Designing an antibody against arsenate reductase

A glutamate sits between two isoleucines on a helix of arsenate reductase from Flavobacteriaceae, with another glutamate about a turn away on either side. This patch, acidic and greasy at once, is the target of an antibody Fv. All structures and binding effects here come from computation, not measurement.

The target: MIVIYHNPDSKNSNSCLEILETSKHDTQKIKYQDKPLDAIKLQKIINILKISPLEIIRTNEPLWKEKFEHLIKSGVEFTDQEYIEIMIEHQELIERPIVINGQKAVIGKQSKKIFEISS

The starting antibody: VH: QVQLQQSGAELARPGASVKLSCKASGYTDTRYSINWVKQRTGQGLEWIGEISLLTGFTYYNEKFKGKATLTADKSSSTAYMQLSSLTSEDSAVYFCTRSGSYFSPEPNPFDYWGQGTLVTVSA VL: QAVVTQESALTTSPGETVTLTCRSSTGAVADGYYANWVQEKPDHLFTGLIGGTSSRAPGVPARFSGSLIGDKAALTITGAQTEDEAIYFCALKGIRNAVFGGGTKLTVL

Modelled complex:
Amino acid sequence: MIVIYHNPDSKNSNSCLEILETSKHDTQKIKYQDKPLDAIKLQKIINILKISPLEIIRTNEPLWKEKFEHLIKSGVEFTDQEYIEIMIEHQELIERPIVINGQKAVIGKQSKKIFEISS
Amino acid sequence: QVQLQQSGAELARPGASVKLSCKASGYTDTRYSINWVKQRTGQGLEWIGEISLLTGFTYYNEKFKGKATLTADKSSSTAYMQLSSLTSEDSAVYFCTRSGSYFSPEPNPFDYWGQGTLVTVSA
Amino acid sequence: QAVVTQESALTTSPGETVTLTCRSSTGAVADGYYANWVQEKPDHLFTGLIGGTSSRAPGVPARFSGSLIGDKAALTITGAQTEDEAIYFCALKGIRNAVFGGGTKLTVL
């Protein structure tokens, strides 16, 4: 079963959801506004993706630029735990969609990668 | 109403350990941290550390690493602090108080405080 | 570790404006920290007044305000009242820590 964490206000998320709706796979759809990710689930997703937590963060968001980017520029080095805390406190910073199929996951900015996990 | 209820006074010998509790009630939101603060007679407040009820993550004042251990039971909304290897320097009133973490969407002050737990360490 | 410095005592009168200050030993207060203000009344009655440097907690009277003045955090009481006689602690909350000041005893005569 494929799980998608999506934001209905996102073009990338809506495009990804449309692709999955035409697929043969069972899909569970989770809006982040209805069921925010917790730290355990987010850590699990990051582990499956084999990336650093920073790579999941939407760094173009005004909140990131205004509050967190200036801290990094001033020399602050956030730990993996702190990146997770930032995202849990600010769910809008979590890159979406996130598509999971068992031990495989993609961040849906590149919708063609969804086909790589659907089998 | 929102309350932080702390466990009762502790009398301990040097070298022992004690475990203090802080139960939160009247909350429906877990997006806060429980902080622990030490107040010795005639002295100010020392921040010991915090534990997020949302994430379970902890931060410690370096001075208290190895002395204090913070844990929480999210299902009962209870935070714990264990003080180990007690000395007379650990005799104090210990408070729990809530705050938003540095990363909280809206900063909360240290708004609600427990009543304090007196720890007395005597030979 | 940073040391947070506050006036040890201040005296004011009912109706006067008084400003309490909070300074960090390591530099400007706003540099990576939020200032918080806590009131202590007798028998360990602690009440949070200000969080995030300037955000008043719900139910706190409007006469209490928080701000930055230069490199210091400030708590201003506009129109002090006799019940404002208390000890006021500044706490600087950073990413990984918090540091309390020594507290300011405010006397209202």

Numbering runs sequentially along each chain. Antibody residues are marked heavy-chain or light-chain, and each mutant is compared with the parent, the best design so far.

Problem: What happens with phenylalanine in place of heavy-chain Leu54 and tyrosine in place of light-chain Arg96?

Solution: Predicted binding is greatly reduced. In the parent, the leucine rests against target Ile88, while the arginine forms a salt bridge with target Glu82 and hydrogen-bonds to the Glu77 backbone. The mutant cannot be placed reliably. Losing the charge pair may matter, though the replacements are not tested separately.

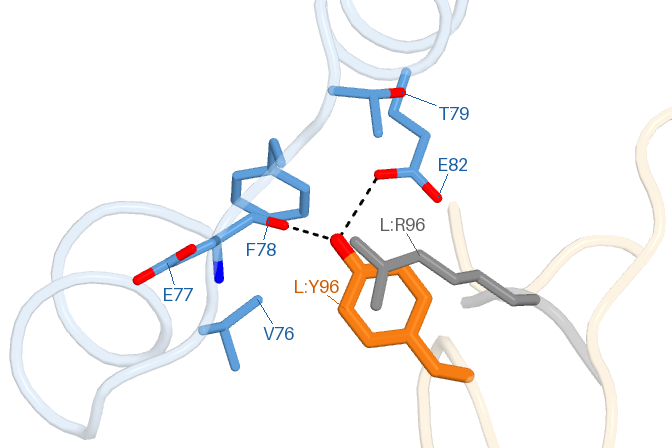
Tyrosine (orange) in place of light-chain Arg96 (gray), with target residues including Glu77 and Glu82 in blue. Throughout, dashed lines are the polar contacts of just the one model drawn; some don't hold up in repeat predictions, and the text doesn't count them.

Problem: How about phenylalanine in place of heavy-chain Tyr59 and tyrosine in place of heavy-chain Phe103?

Solution: The predicted effect is strongly negative, and the pose becomes uncertain. Position 59 gives up the hydroxyl that bonds to target Glu85. Position 103 gains one where the ring nestles among target Phe68, Phe78, Glu82, Glu85 and Ile86, perhaps too snug a spot for it.

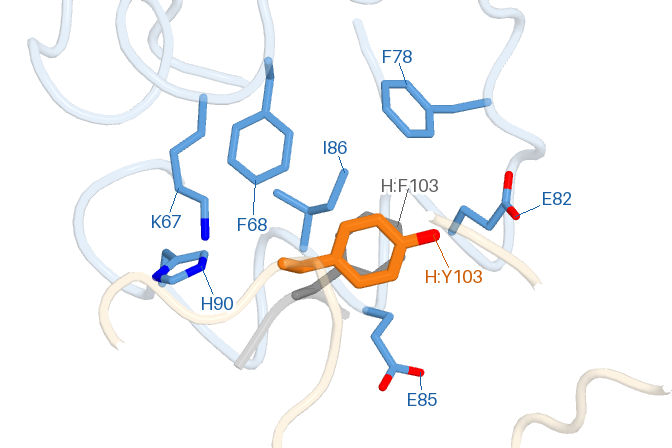
Tyrosine at heavy-chain 103, with target Phe68, Phe78 and Ile86.

Problem: What comes of tyrosine in place of heavy-chain Phe57 and methionine in place of heavy-chain Phe103?

Solution: Predicted binding falls sharply. The parent's ring at 57 lies on target Gln81, Ile84 and Glu85. Methionine keeps 103 hydrophobic but may not fill its niche as a flat ring does. No dependable complex emerges to show which matters.

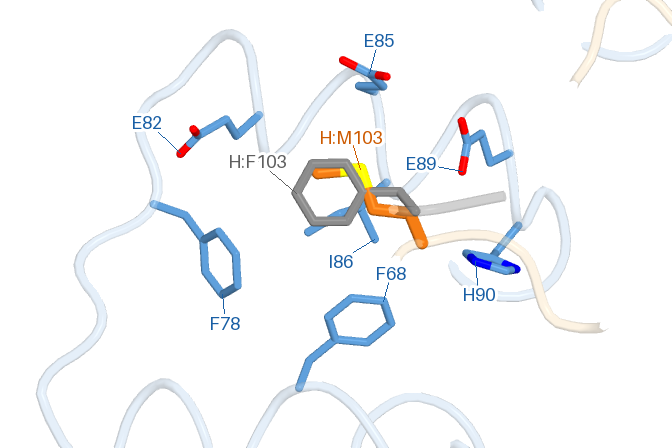
Methionine at heavy-chain 103, with target Phe68, Phe78 and Ile86.

Problem: What about valine in place of heavy-chain Thr55 and tryptophan in place of heavy-chain Tyr102?

Solution: Predicted binding is reduced. The threonine sits against target Ala39, and the tyrosine only grazes target Leu71. The mutant's placement is doubtful, and these modest contacts do not explain why.

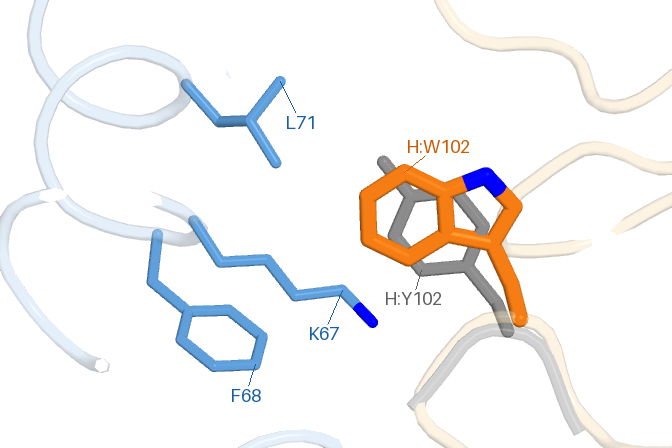
Tryptophan at heavy-chain 102, with target Lys67, Phe68 and Leu71.

Problem: How does the parent respond to glutamate in place of heavy-chain Tyr102 and serine in place of heavy-chain Pro105?

Solution: The predicted effect is heavily negative, with no trustworthy pose. The proline leans on target His90 and probably stiffens its loop, while glutamate brings negative charge toward an acidic surface. Either change could be costly.

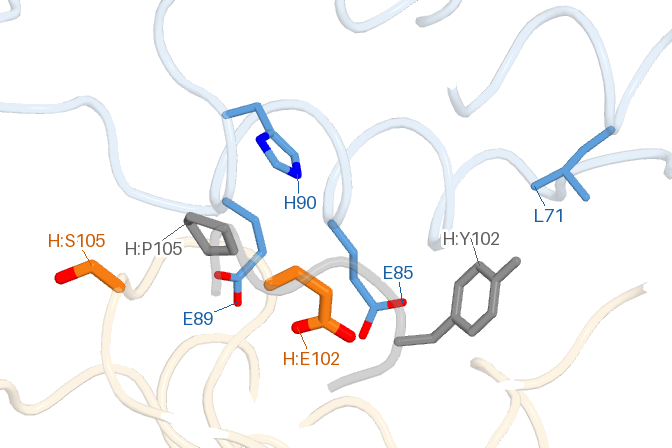
Glutamate at heavy-chain 102 and serine at 105, laid onto the parent's pose, with target Leu71, Glu85 and His90.

Problem: What follows from arginine in place of heavy-chain Tyr59 and threonine in place of light-chain Ile95?

Solution: Predicted binding drops steeply. The tyrosine packs and hydrogen-bonds with target Glu85, and the isoleucine lies against target Glu82. The mutant finds no convincing fit, suggesting that a complementary charge does not make up for the lost ring and hydrophobic bulk.

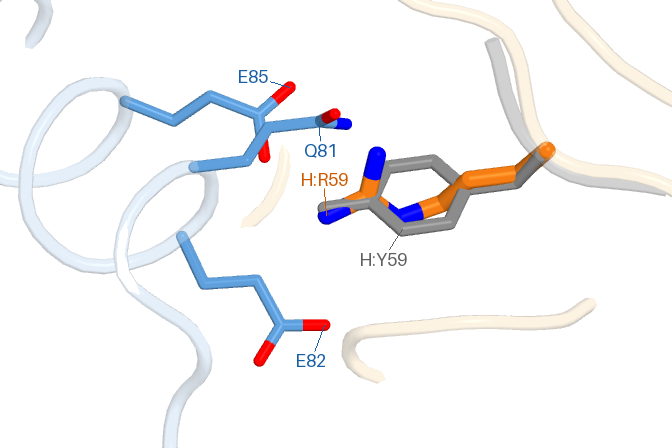
Arginine at heavy-chain 59, laid onto the parent's pose, with target Gln81, Glu82 and Glu85.

Problem: And histidine in place of heavy-chain Tyr102, with tyrosine in place of heavy-chain Phe103?

Solution: The predicted effect is strongly negative. Position 102 has little contact to lose, whereas 103 again carries a hydroxyl toward target Phe68, Phe78 and Ile86. That makes 103 the likelier cause, although the mutant's position is unresolved.

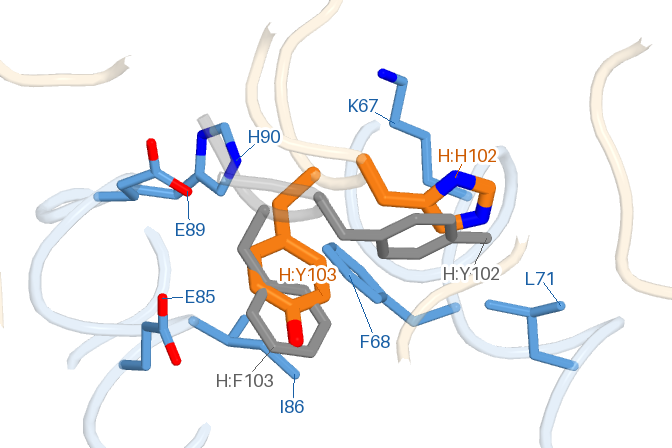
Histidine at heavy-chain 102 and tyrosine at 103, with target Phe68, Leu71 and Ile86.

Problem: What does valine in place of heavy-chain Thr55 do alongside phenylalanine in place of heavy-chain Tyr102?

Solution: Predicted binding is reduced. Each replacement removes a hydroxyl, beside target Ala39 and Leu71 respectively, but neither residue hydrogen-bonds to the target in the parent. The new pose is unreliable and the cause unclear.

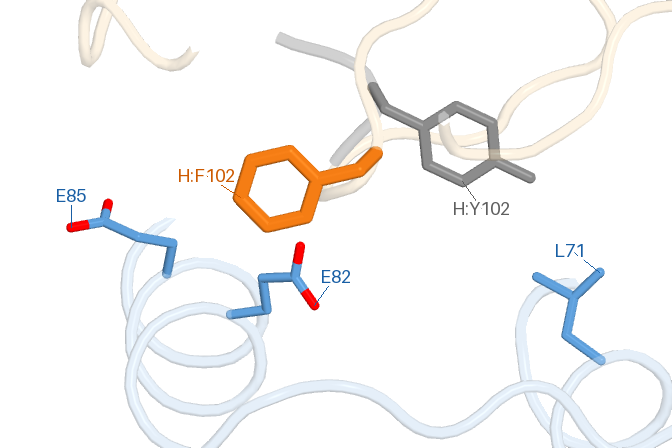
Phenylalanine at heavy-chain 102, with target Leu71, Glu82 and Glu85.

Problem: What results from phenylalanine in place of heavy-chain Asp29 and valine in place of heavy-chain Thr55?

Solution: Predicted binding is improved, and this mutant becomes the parent. Where threonine met target Ala39, valine lies on target Gln81, Ile84 and Glu85. Heavy-chain Tyr59 moves its hydrogen bond from target Glu85 to Glu82, and heavy-chain Ser101 now bonds to Glu85. Heavy-chain Phe57 leaves target Ile84, and light-chain Arg96 stops packing against target Glu82 but keeps the salt bridge.

Position 29 has no lasting contact either way, though shedding a negative charge may suit this acidic site. Valine also appeared in two poorer mutants, so it cannot take the credit alone.

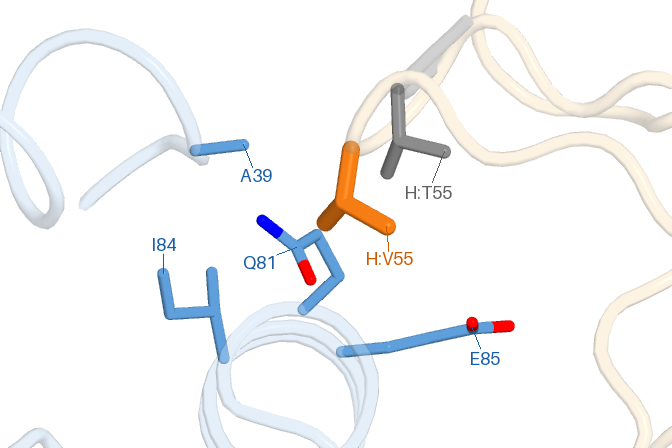
Valine at heavy-chain 55, with the old binder laid onto the new pose and target Ala39, Gln81, Ile84 and Glu85.

Problem: What happens with phenylalanine in place of heavy-chain Tyr102 and lysine in place of heavy-chain Glu106?

Solution: The predicted effect is positive, and both replacements are carried forward. Either ring at 102 merely brushes target Glu85, and neither residue at 106 holds a contact. Direct contacts therefore do not explain the gain, but the charge reversal may help at a distance.

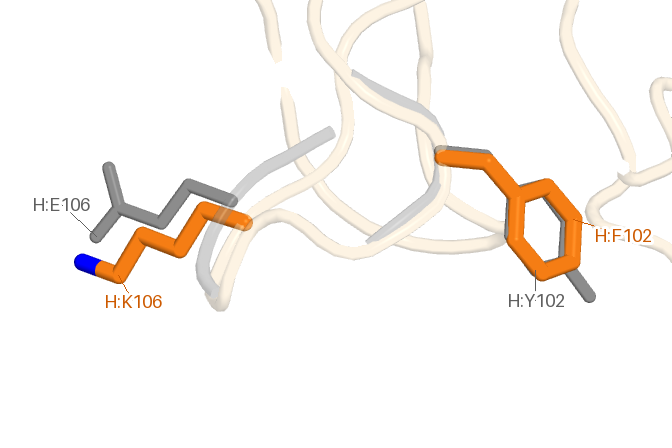
Phenylalanine at heavy-chain 102 and lysine at 106, with no target residue near enough to draw.

Problem: How about histidine in place of heavy-chain Ser52 and glycine in place of light-chain Asp31?

Solution: Predicted binding is reduced. Histidine reaches target Glu85 with a hydrogen bond the serine lacked, while glycine gives up a faint touch on target His70 and Leu71. Heavy-chain Leu54 picks up target Ala39 and Ile40, and heavy-chain Val55 loses target Glu85. The rearrangement may outweigh the new bond.

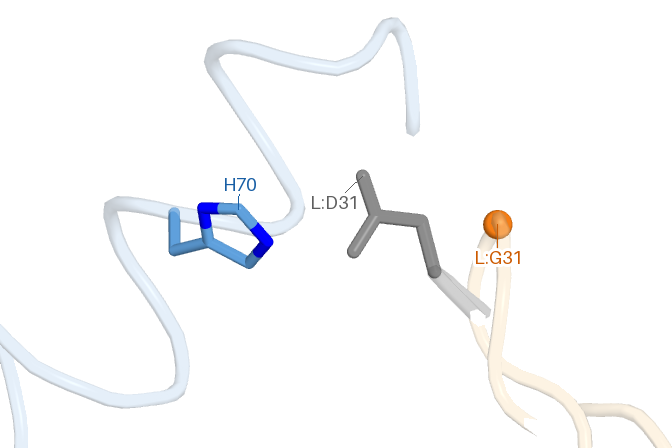
Glycine at light-chain 31, with target His70.

Problem: What if histidine in place of heavy-chain Ser52 comes with proline in place of heavy-chain Gly100?

Solution: The predicted effect is negative. Histidine again bonds to target Glu85, and position 100 stays out of contact. Heavy-chain Ser101 loses target Glu89, heavy-chain Phe103 loses target Phe68, and light-chain Ile95 loses target Glu82. Proline may strain the loop where glycine allowed freedom.

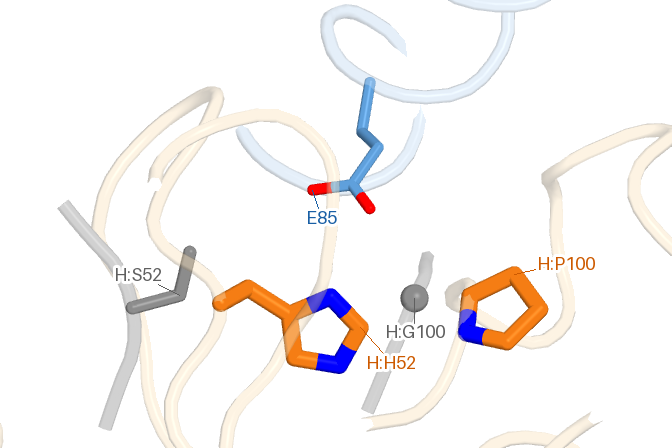
Histidine at heavy-chain 52 and proline at 100, with target Glu85.

Problem: And histidine in place of heavy-chain Ser52, with isoleucine in place of heavy-chain Pro109?

Solution: Predicted binding is essentially unchanged, so the parent stays. The histidine bonds to target Glu85, and neither residue at 109 engages the target. Heavy-chain Leu54 gains target Ile88 and Glu89, and heavy-chain Phe57 gains target Gln81, while light-chain Ile95 leaves target Glu82. Gains and losses may cancel.

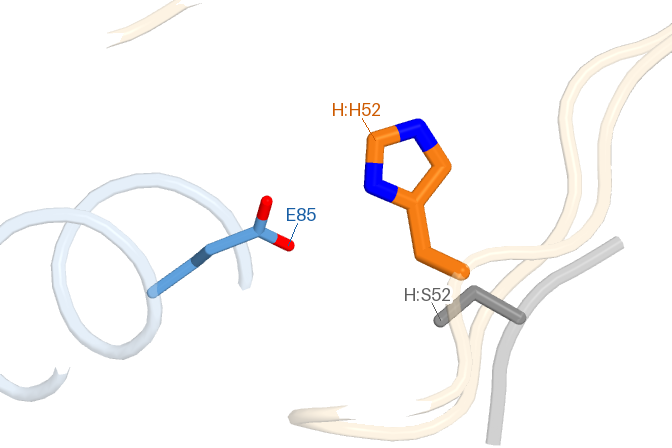
Histidine at heavy-chain 52, with target Glu85.

Problem: What comes of asparagine in place of heavy-chain Ser33 and histidine in place of heavy-chain Ser52?

Solution: Predicted binding is improved, making this the new parent. Neither serine held a contact. Now histidine both hydrogen-bonds and packs with target Glu85, which asparagine just reaches. Heavy-chain Leu54 and Phe57 make the same gains as in the previous mutant, while heavy-chain Ser101 loses target Glu89, heavy-chain Phe103 loses target Phe68, and light-chain Ile95 loses target Phe78.

All four mutants with histidine at 52 make the hydrogen bond, yet only this one does better. Perhaps asparagine helps seat the ring against the glutamate.

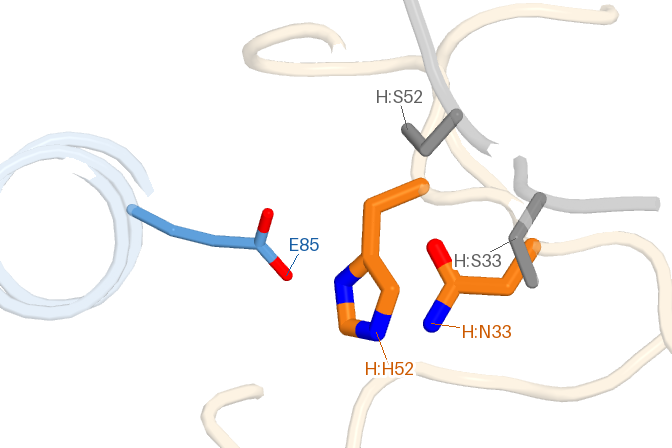
Asparagine at heavy-chain 33 and histidine at 52, with target Glu85.

Problem: What about phenylalanine in place of heavy-chain Arg31 and threonine in place of heavy-chain Ser101?

Solution: The predicted effect is severely negative. The arginine forms a salt bridge with target Glu89, which phenylalanine cannot do. Threonine keeps a hydroxyl, but its methyl may crowd the serine's bond to target Glu85. The complex is too uncertain to separate these explanations.

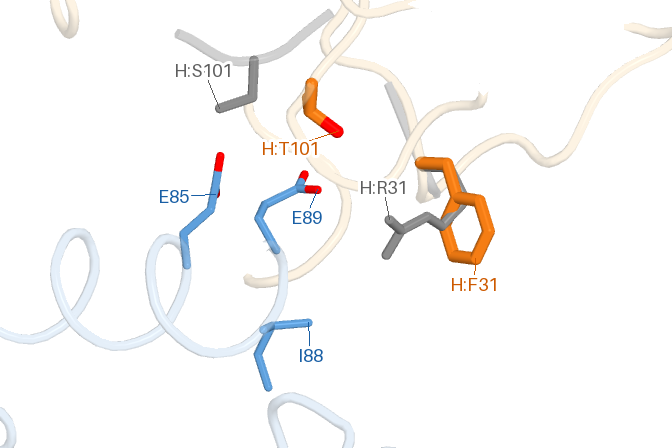
Phenylalanine at heavy-chain 31 and threonine at 101, laid onto the parent's pose, with target Glu85, Ile88 and Glu89.

Problem: How does this parent respond to tyrosine in place of heavy-chain Phe103 and tyrosine in place of light-chain Arg96?

Solution: Predicted binding is greatly reduced, and no credible pose remains. The replacements put a hydroxyl near target Phe78 and Ile86 and remove the salt bridge to target Glu82. Both featured in earlier steep losses, suggesting that the accumulated changes do not compensate for them.

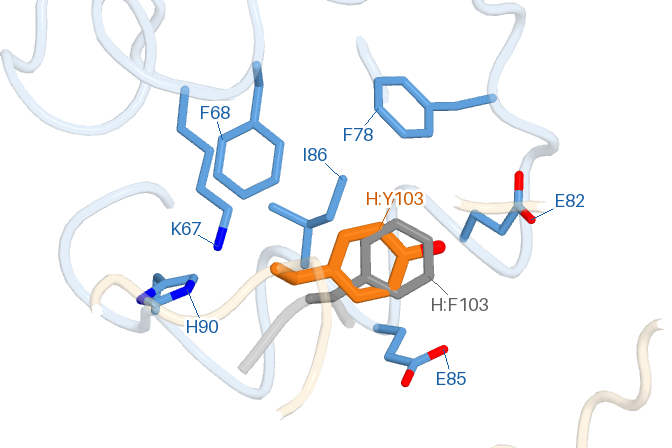
Tyrosine at heavy-chain 103, with target Phe78, Glu82 and Ile86.

The best design carries six heavy-chain replacements: Phe29, Asn33, His52, Val55, Phe102 and Lys106. Its predicted binding is far better than the starting antibody's, though the modelled interface is only moderately confident.

Its sequence: VH: QVQLQQSGAELARPGASVKLSCKASGYTFTRYNINWVKQRTGQGLEWIGEIHLLVGFTYYNEKFKGKATLTADKSSSTAYMQLSSLTSEDSAVYFCTRSGSFFSPKPNPFDYWGQGTLVTVSA VL: QAVVTQESALTTSPGETVTLTCRSSTGAVADGYYANWVQEKPDHLFTGLIGGTSSRAPGVPARFSGSLIGDKAALTITGAQTEDEAIYFCALKGIRNAVFGGGTKLTVL

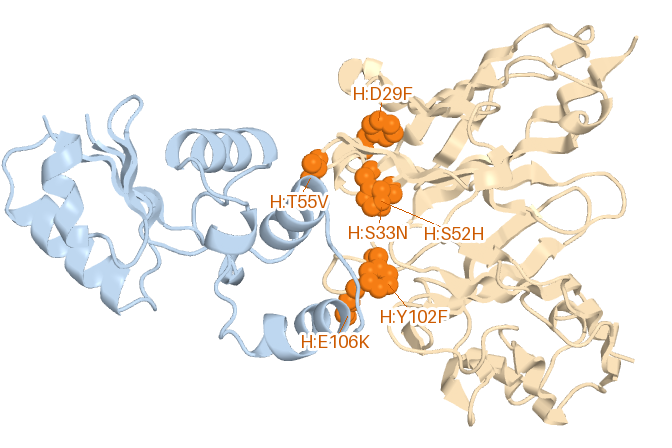
The final complex, with the target pale blue, the antibody pale orange and the changed side chains as orange spheres.

For this target, the predictions favor a hydrophobic anchor with polar partners for the glutamates. Heavy-chain Phe103 is the anchor, lying against target Phe78 and Ile86, with heavy-chain Pro105 on target His90. Heavy-chain Leu54, Val55 and Phe57 supply nonpolar cover for the helix from target Gln81 to Glu89. Target Glu82 pairs with light-chain Arg96 and the hydroxyl of heavy-chain Tyr59, and target Glu89 with heavy-chain Arg31. Target Glu85 takes hydrogen bonds from heavy-chain Ser101 and His52, the latter favored alongside heavy-chain Asn33. Removing acidic residues outside the contact area may also help.

The predictions argue against tyrosine or methionine at heavy-chain 103, aromatic rings in place of either arginine, losing heavy-chain Tyr59, and glutamate at heavy-chain 102 or proline at 100. Because every mutant carries two replacements, these preferences are inferred from pairs.